The starting design is a 125-residue nanobody that the model cannot place with confidence on its target, a mannose-6-phosphate isomerase type II C-terminal domain-containing protein from unclassified Pelagibacteraceae. All structures and outcomes here are computed predictions, untested by experiment.

Target sequence, possibly a single domain: MSKLVKRPWGTYTVLAKSKDFLLKKITVLPEGVLSYQSHNYRSEHWIIIEGKATVIINNRTYYKSENENIFIPKKAKHRVINESAKKKLVIIEVQTGTKFLESDIKRYSDIYGRNN

Starting nanobody: EVQLVESGGRLVRTGGSLRLSCAASGYDASLLGSGWFRQAPGKEREVVAAIQLTNGRTWYADSVKGRFTISRDNAKNTVYLQMNSLKPEDTAVYYCARAAFVSRRLLGPSNFDYWGQGTQVTVSS

Residues are numbered sequentially along each chain, not by an antibody scheme.

## Trial 1: positions 30 and 100

The binder takes Ser30 to Asp in CDR1 and Ala100 to Trp in CDR3, neither with established contacts. The pair underperforms the start in silico and is dropped. No reliable pose emerges to explain why.

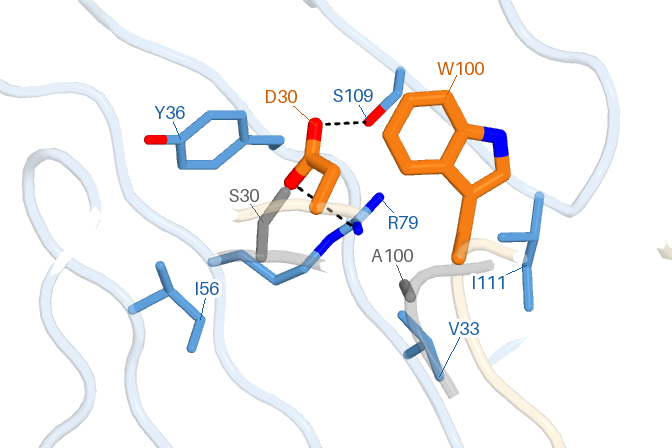
Ser30 to Asp and Ala100 to Trp, with old side chains gray, new ones orange, and target residues including Tyr36, Arg79 and Ile111 blue. These views use one predicted model apiece and draw its polar contacts as dashes; the description keeps to bonds found in a majority of the models.

## Trial 2: positions 32 and 54

Leu32 to Met in CDR1 comes with Thr54 to Leu in CDR2. By the model, this variant is less likely to bind than the start. Its placement stays uncertain, and so does the cause.

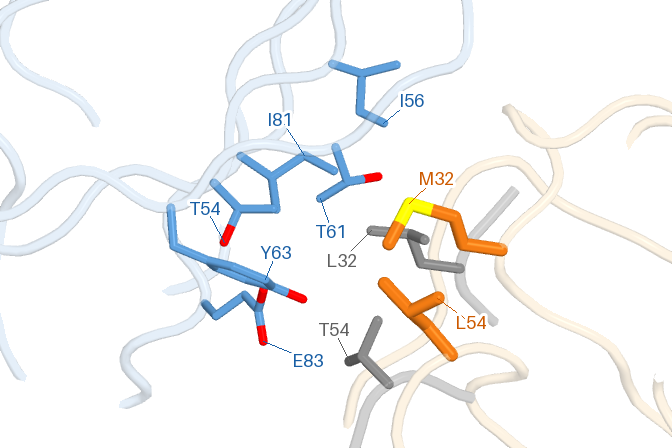
Leu32 to Met and Thr54 to Leu, with target Tyr63, Ile81 and Glu83.

## Trial 3: positions 29 and 101

Next are Ala29 to Thr in CDR1 and Phe101 to Pro in CDR3. They underperform in silico, so the start stands. Proline removes an aromatic ring and restricts the backbone, but without a dependable pose neither change can be singled out.

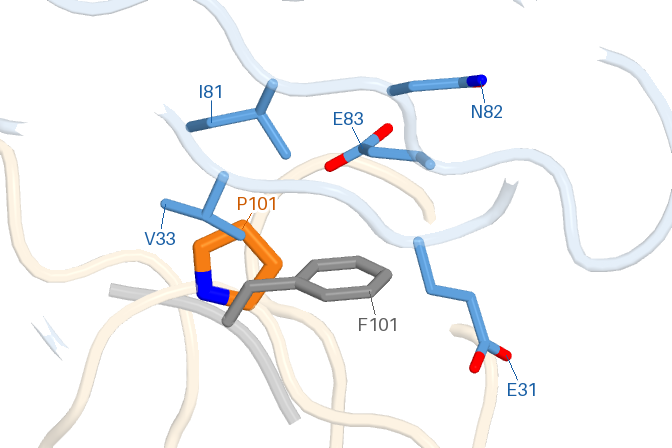
Phe101 to Pro, with target Glu31, Val33 and Ile81.

## Trial 4: position 52

The only change is Gln52 to Arg, at a CDR2 position with no assignable contacts. It outperforms the start in silico and is carried forward. The nanobody now has a defined pose, with Arg52 forming salt bridges to target Glu31 and Glu83 and a hydrogen bond to the Glu83 backbone. Its long, positive side chain probably anchors the binder between these acidic loop residues.

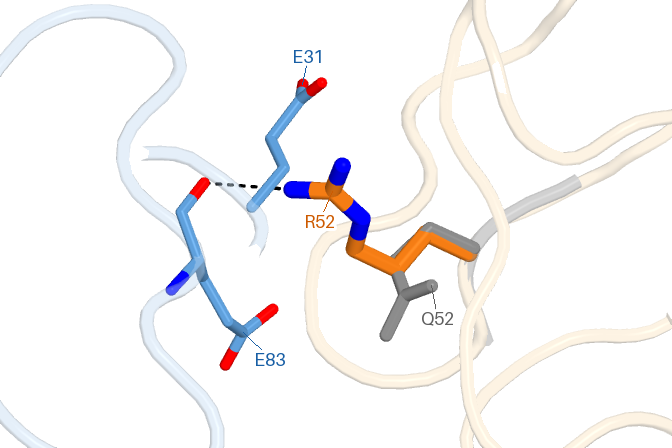
Gln52 to Arg, with target Glu31 and Glu83.

## Trial 5: position 30

Ser30 to Asp now comes alone, replacing a serine that rests against target Tyr36. The model makes it less likely to bind than the best design so far, and the pose becomes uncertain. Burying a charge beside the aromatic ring may be costly.

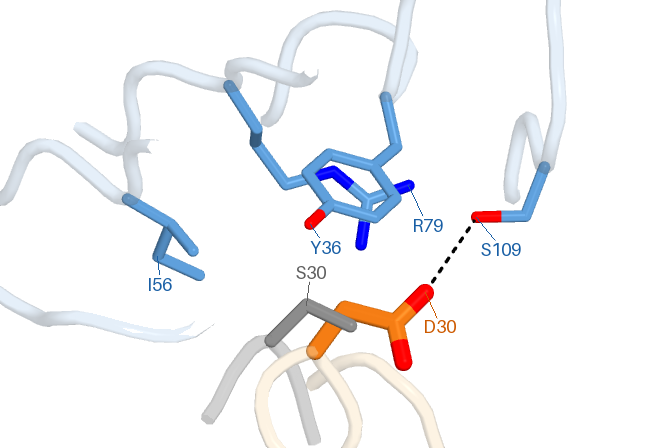
Ser30 to Asp, with target Tyr36, Ile56 and Arg79.

## Trial 6: positions 101 and 103

CDR3 takes Phe101 to Leu and Ser103 to Thr. The phenylalanine lies against target Glu31, Val33, Ile81 and Glu83, while the serine hydrogen-bonds to Glu31. The result is about level in silico, and neither change is kept.

Leu101 retains the ring's partners except Glu83, suggesting that an aliphatic side chain can also cover this patch. Thr103 touches Glu31 without the hydrogen bond. Elsewhere, binder Ser30 and Leu32 gain contacts with target Ile56 and Glu83 respectively, while binder Tyr27 loses its packing against target Asn59.

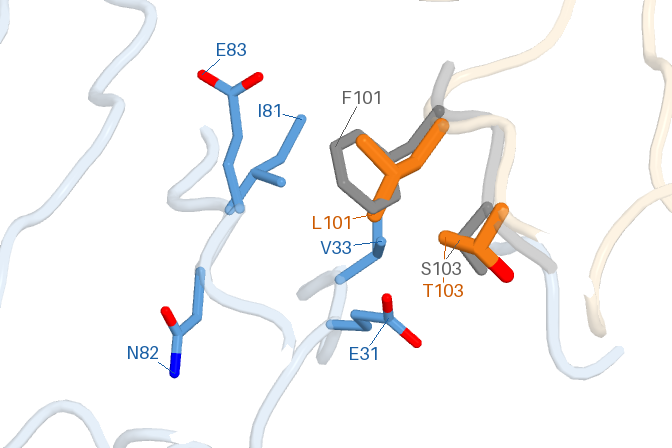
Phe101 to Leu and Ser103 to Thr, with target Glu31, Val33 and Ile81.

## Trial 7: position 52

Arg52 to Lys alters the binder residue that bridges target Glu31 and Glu83. Lysine underperforms in silico, so arginine stays. Lys52 pairs only with Glu83, and binder Thr54 loses its hydrogen bond to that glutamate. New contacts from binder Ser30 to target Ile56 and binder Asp113 to target Ser109 apparently do not compensate. Charge alone seems insufficient: arginine's broad guanidinium group can engage both glutamates at once.

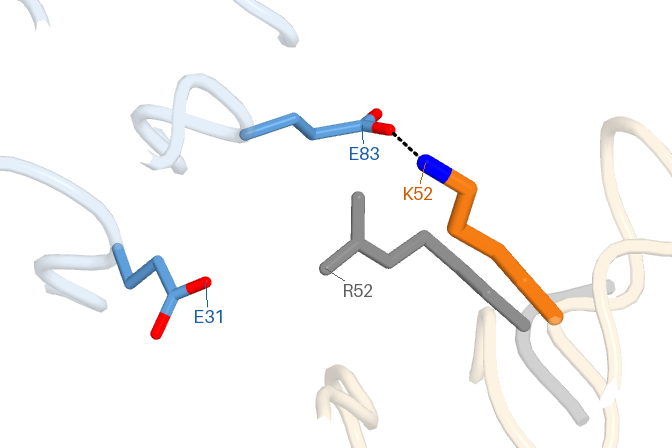
Arg52 to Lys, with target Glu31 and Glu83.

## Trial 8: positions 106 and 113

Leu106 to Asn and Asp113 to Ala both fall in CDR3. The leucine just grazes target Ile111, and the aspartate has no lasting target partner. By the model, binding is about as likely as before, and the changes are set aside. Neither new residue contacts the target consistently, which suggests both positions are peripheral.

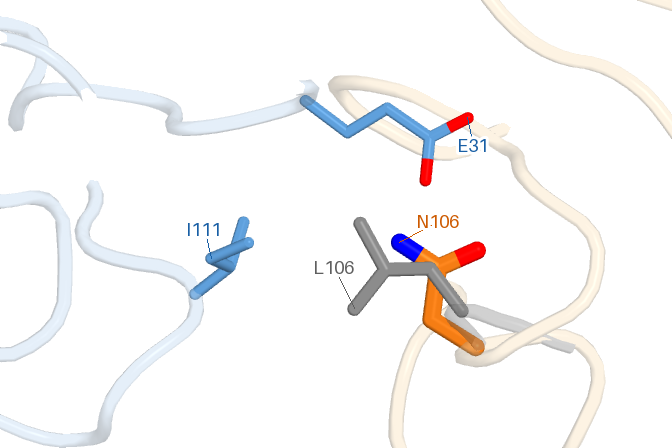
Leu106 to Asn, with target Glu31 and Ile111.

## Trial 9: positions 32 and 103

Leu32 to Trp replaces a contact with target Ile81, and Ser103 to Phe replaces the hydroxyl bonded to target Glu31. This design is far less likely to bind, by the model, and can no longer be placed reliably. Either large ring might crowd the interface, though the trial cannot separate them.

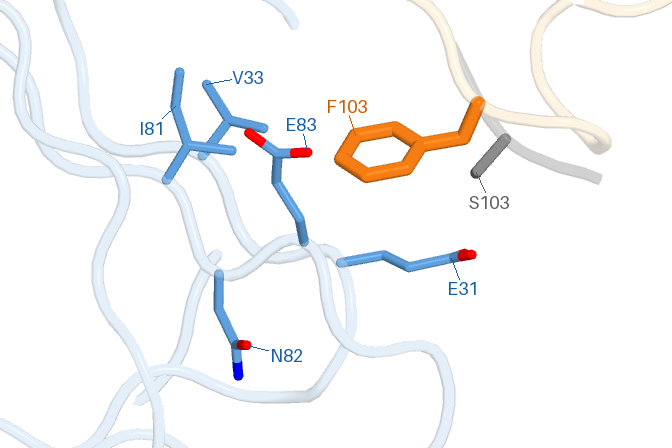
Ser103 to Phe, with target Glu31, Val33 and Ile81.

## Trial 10: positions 30 and 100

Ser30 to Met accompanies Ala100 to Leu. The serine meets target Tyr36, while the alanine lightly brushes target Arg79, Ile81 and Ile111. In silico the pair underperforms by a wide margin, leaving no trustworthy pose. There may be too little room for added bulk at one or both sites.

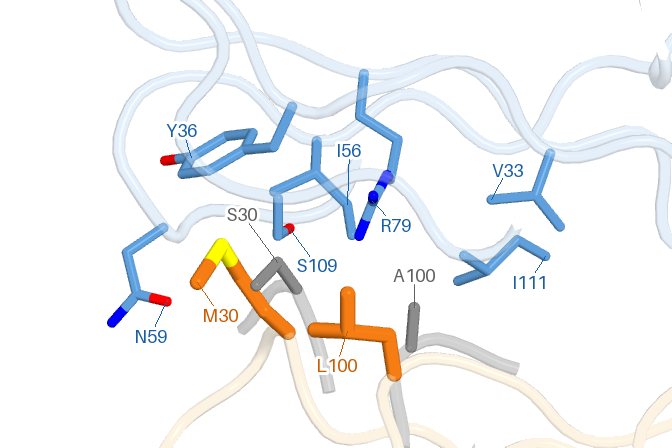
Ser30 to Met and Ala100 to Leu, with target Tyr36, Arg79 and Ile111.

## Trial 11: positions 30 and 105

Ser30 to Glu, beside target Tyr36, is combined with Arg105 to Asn in CDR3, where the arginine forms a salt bridge with target Glu31. The model rates binding as less likely. Glu30 still touches Tyr36, and binder Leu32 picks up target Ile56, but Asn105 has no stable partner. The lost salt bridge is a plausible cause, as is the new negative charge.

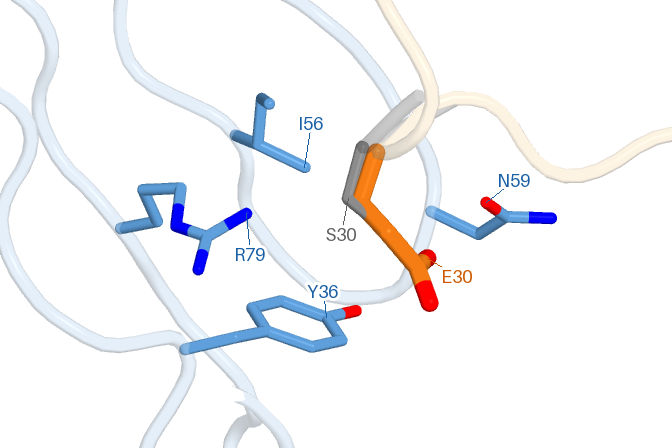
Ser30 to Glu, with target Tyr36, Ile56 and Arg79.

## Trial 12: positions 29 and 100

The changes are Ala29 to Tyr and Ala100 to Gly. Ala29 nestles against target Asn59 and Arg60, with a backbone hydrogen bond to Asn59, and Ala100 skims target Arg79, Ile81 and Ile111. The variant underperforms the best design so far in silico, and its pose is unresolved. Tyrosine may be too large, or glycine may loosen CDR3.

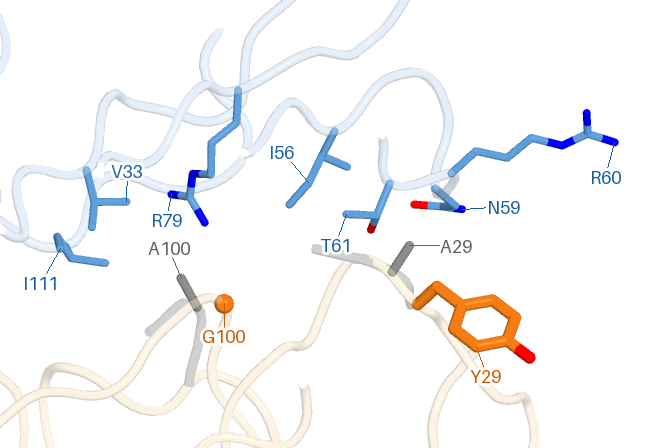
Ala29 to Tyr and Ala100 to Gly, with target Asn59, Arg60, Arg79 and Ile111.

## Trial 13: position 101

Phe101 to Asp swaps out the ring covering target Glu31, Val33, Ile81 and Glu83. Binding becomes much less likely, by the model, and no convincing pose remains. Aspartate probably covers the valine and isoleucine poorly while repelling both glutamates. That fits the earlier tolerance of leucine, which is hydrophobic and uncharged.

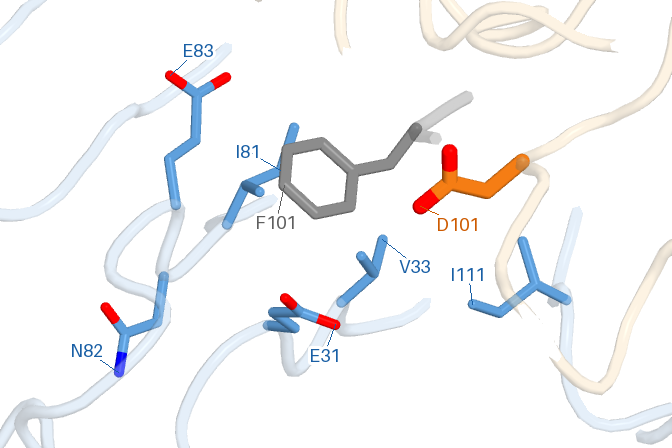
Phe101 to Asp, with target Glu31, Val33, Ile81 and Glu83.

## Trial 14: positions 30 and 55

Ser30 to Asn is paired with Asn55 to Leu in CDR2. Ser30 leans on target Tyr36, whereas Asn55 has no persistent target contact. Together the changes far outperform the best design so far in silico, and both are kept.

Asn30 retains Tyr36 and adds a hydrogen bond to target Arg79, while Leu55 settles against target Tyr63 and Glu83. Binder Thr54 gains a backbone hydrogen bond to Tyr63, binder Ala29 trades target Arg60 for Ile56, and packing against Glu83 passes from binder Phe101 to Arg52. A compact, neutral amide and a new hydrophobic contact could each help, but neither is tested alone.

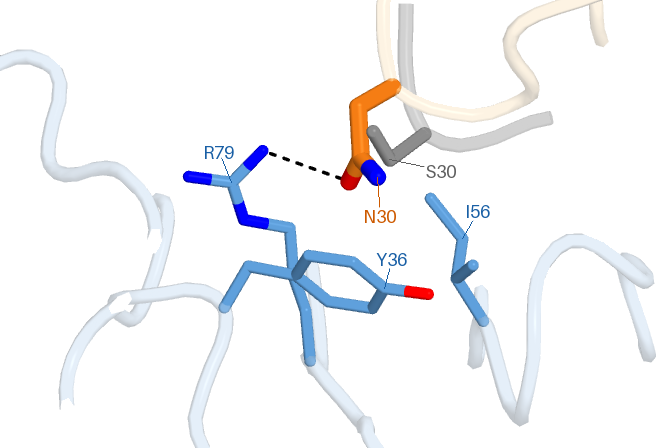
Ser30 to Asn, with target Tyr36, Ile56 and Arg79.

## Trial 15: positions 30 and 101

Asn30 to His alters the partner of target Tyr36 and Arg79, and Phe101 to Arg replaces the ring on target Glu31, Val33 and Ile81. The pair underperforms heavily in silico and is discarded. With no clear pose, the explanation is tentative: arginine may suit the hydrophobic patch poorly despite the nearby glutamate, or histidine may not reproduce the amide's hydrogen bond.

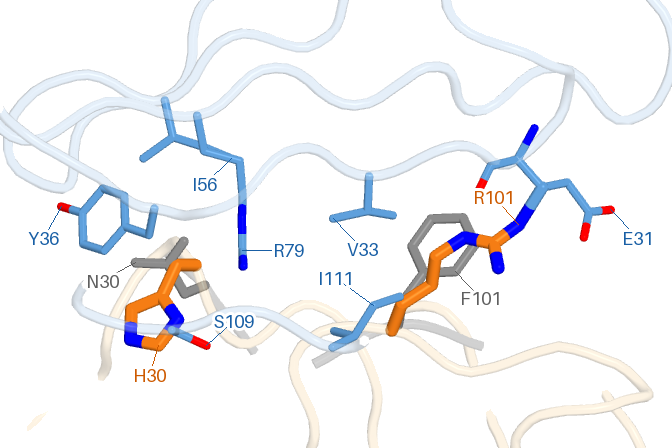
Phe101 to Arg and Asn30 to His, with target Glu31, Val33, Tyr36 and Arg79.

## The resulting design

The overall best comes from trial 14 and carries Ser30 to Asn, Gln52 to Arg and Asn55 to Leu. By the model, it is far more likely to bind than the start, and its interface is confidently predicted.

Final nanobody: EVQLVESGGRLVRTGGSLRLSCAASGYDANLLGSGWFRQAPGKEREVVAAIRLTLGRTWYADSVKGRFTISRDNAKNTVYLQMNSLKPEDTAVYYCARAAFVSRRLLGPSNFDYWGQGTQVTVSS

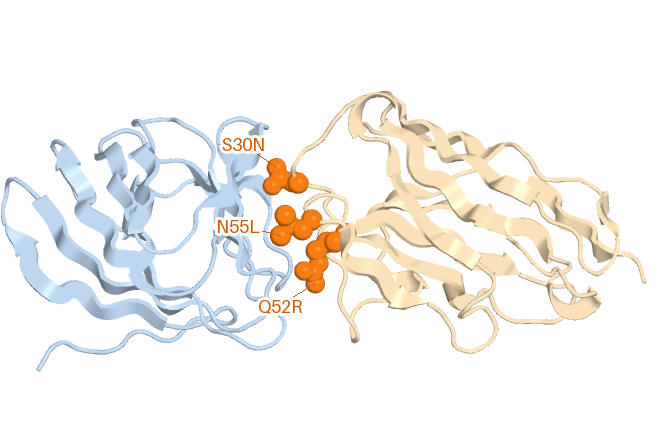
The whole final complex, with the target pale blue, the binder pale orange, and side chains that differ from the start as orange spheres.

## What this target wants

The predictions favor arginine facing the target's acidic loop residues. Binder Arg52 spans Glu31 and Glu83, which lysine fails to do, and is supported by a salt bridge from binder Arg57 to Glu31 and a hydrogen bond from binder Thr54 to Glu83.

Over the target's strands, they favor hydrophobic side chains: phenylalanine or perhaps leucine at binder position 101 on Val33 and Ile81, binder Leu32 on Ile81, and binder Leu55, alongside Thr54, on Tyr63. Binder position 30 appears to need a compact, neutral, polar residue facing target Tyr36 and Arg79, although Asn30 shares its credit with Leu55. Binder Tyr27 and Ala29 hold target Asn59 through packing and backbone hydrogen bonds.

The predictions argue against aspartate at binder positions 30 and 101. Less certainly, because those changes come in pairs, they also discourage added bulk at 29, 30, 32, 100 and 103, arginine or proline at 101, and the loss of Arg105.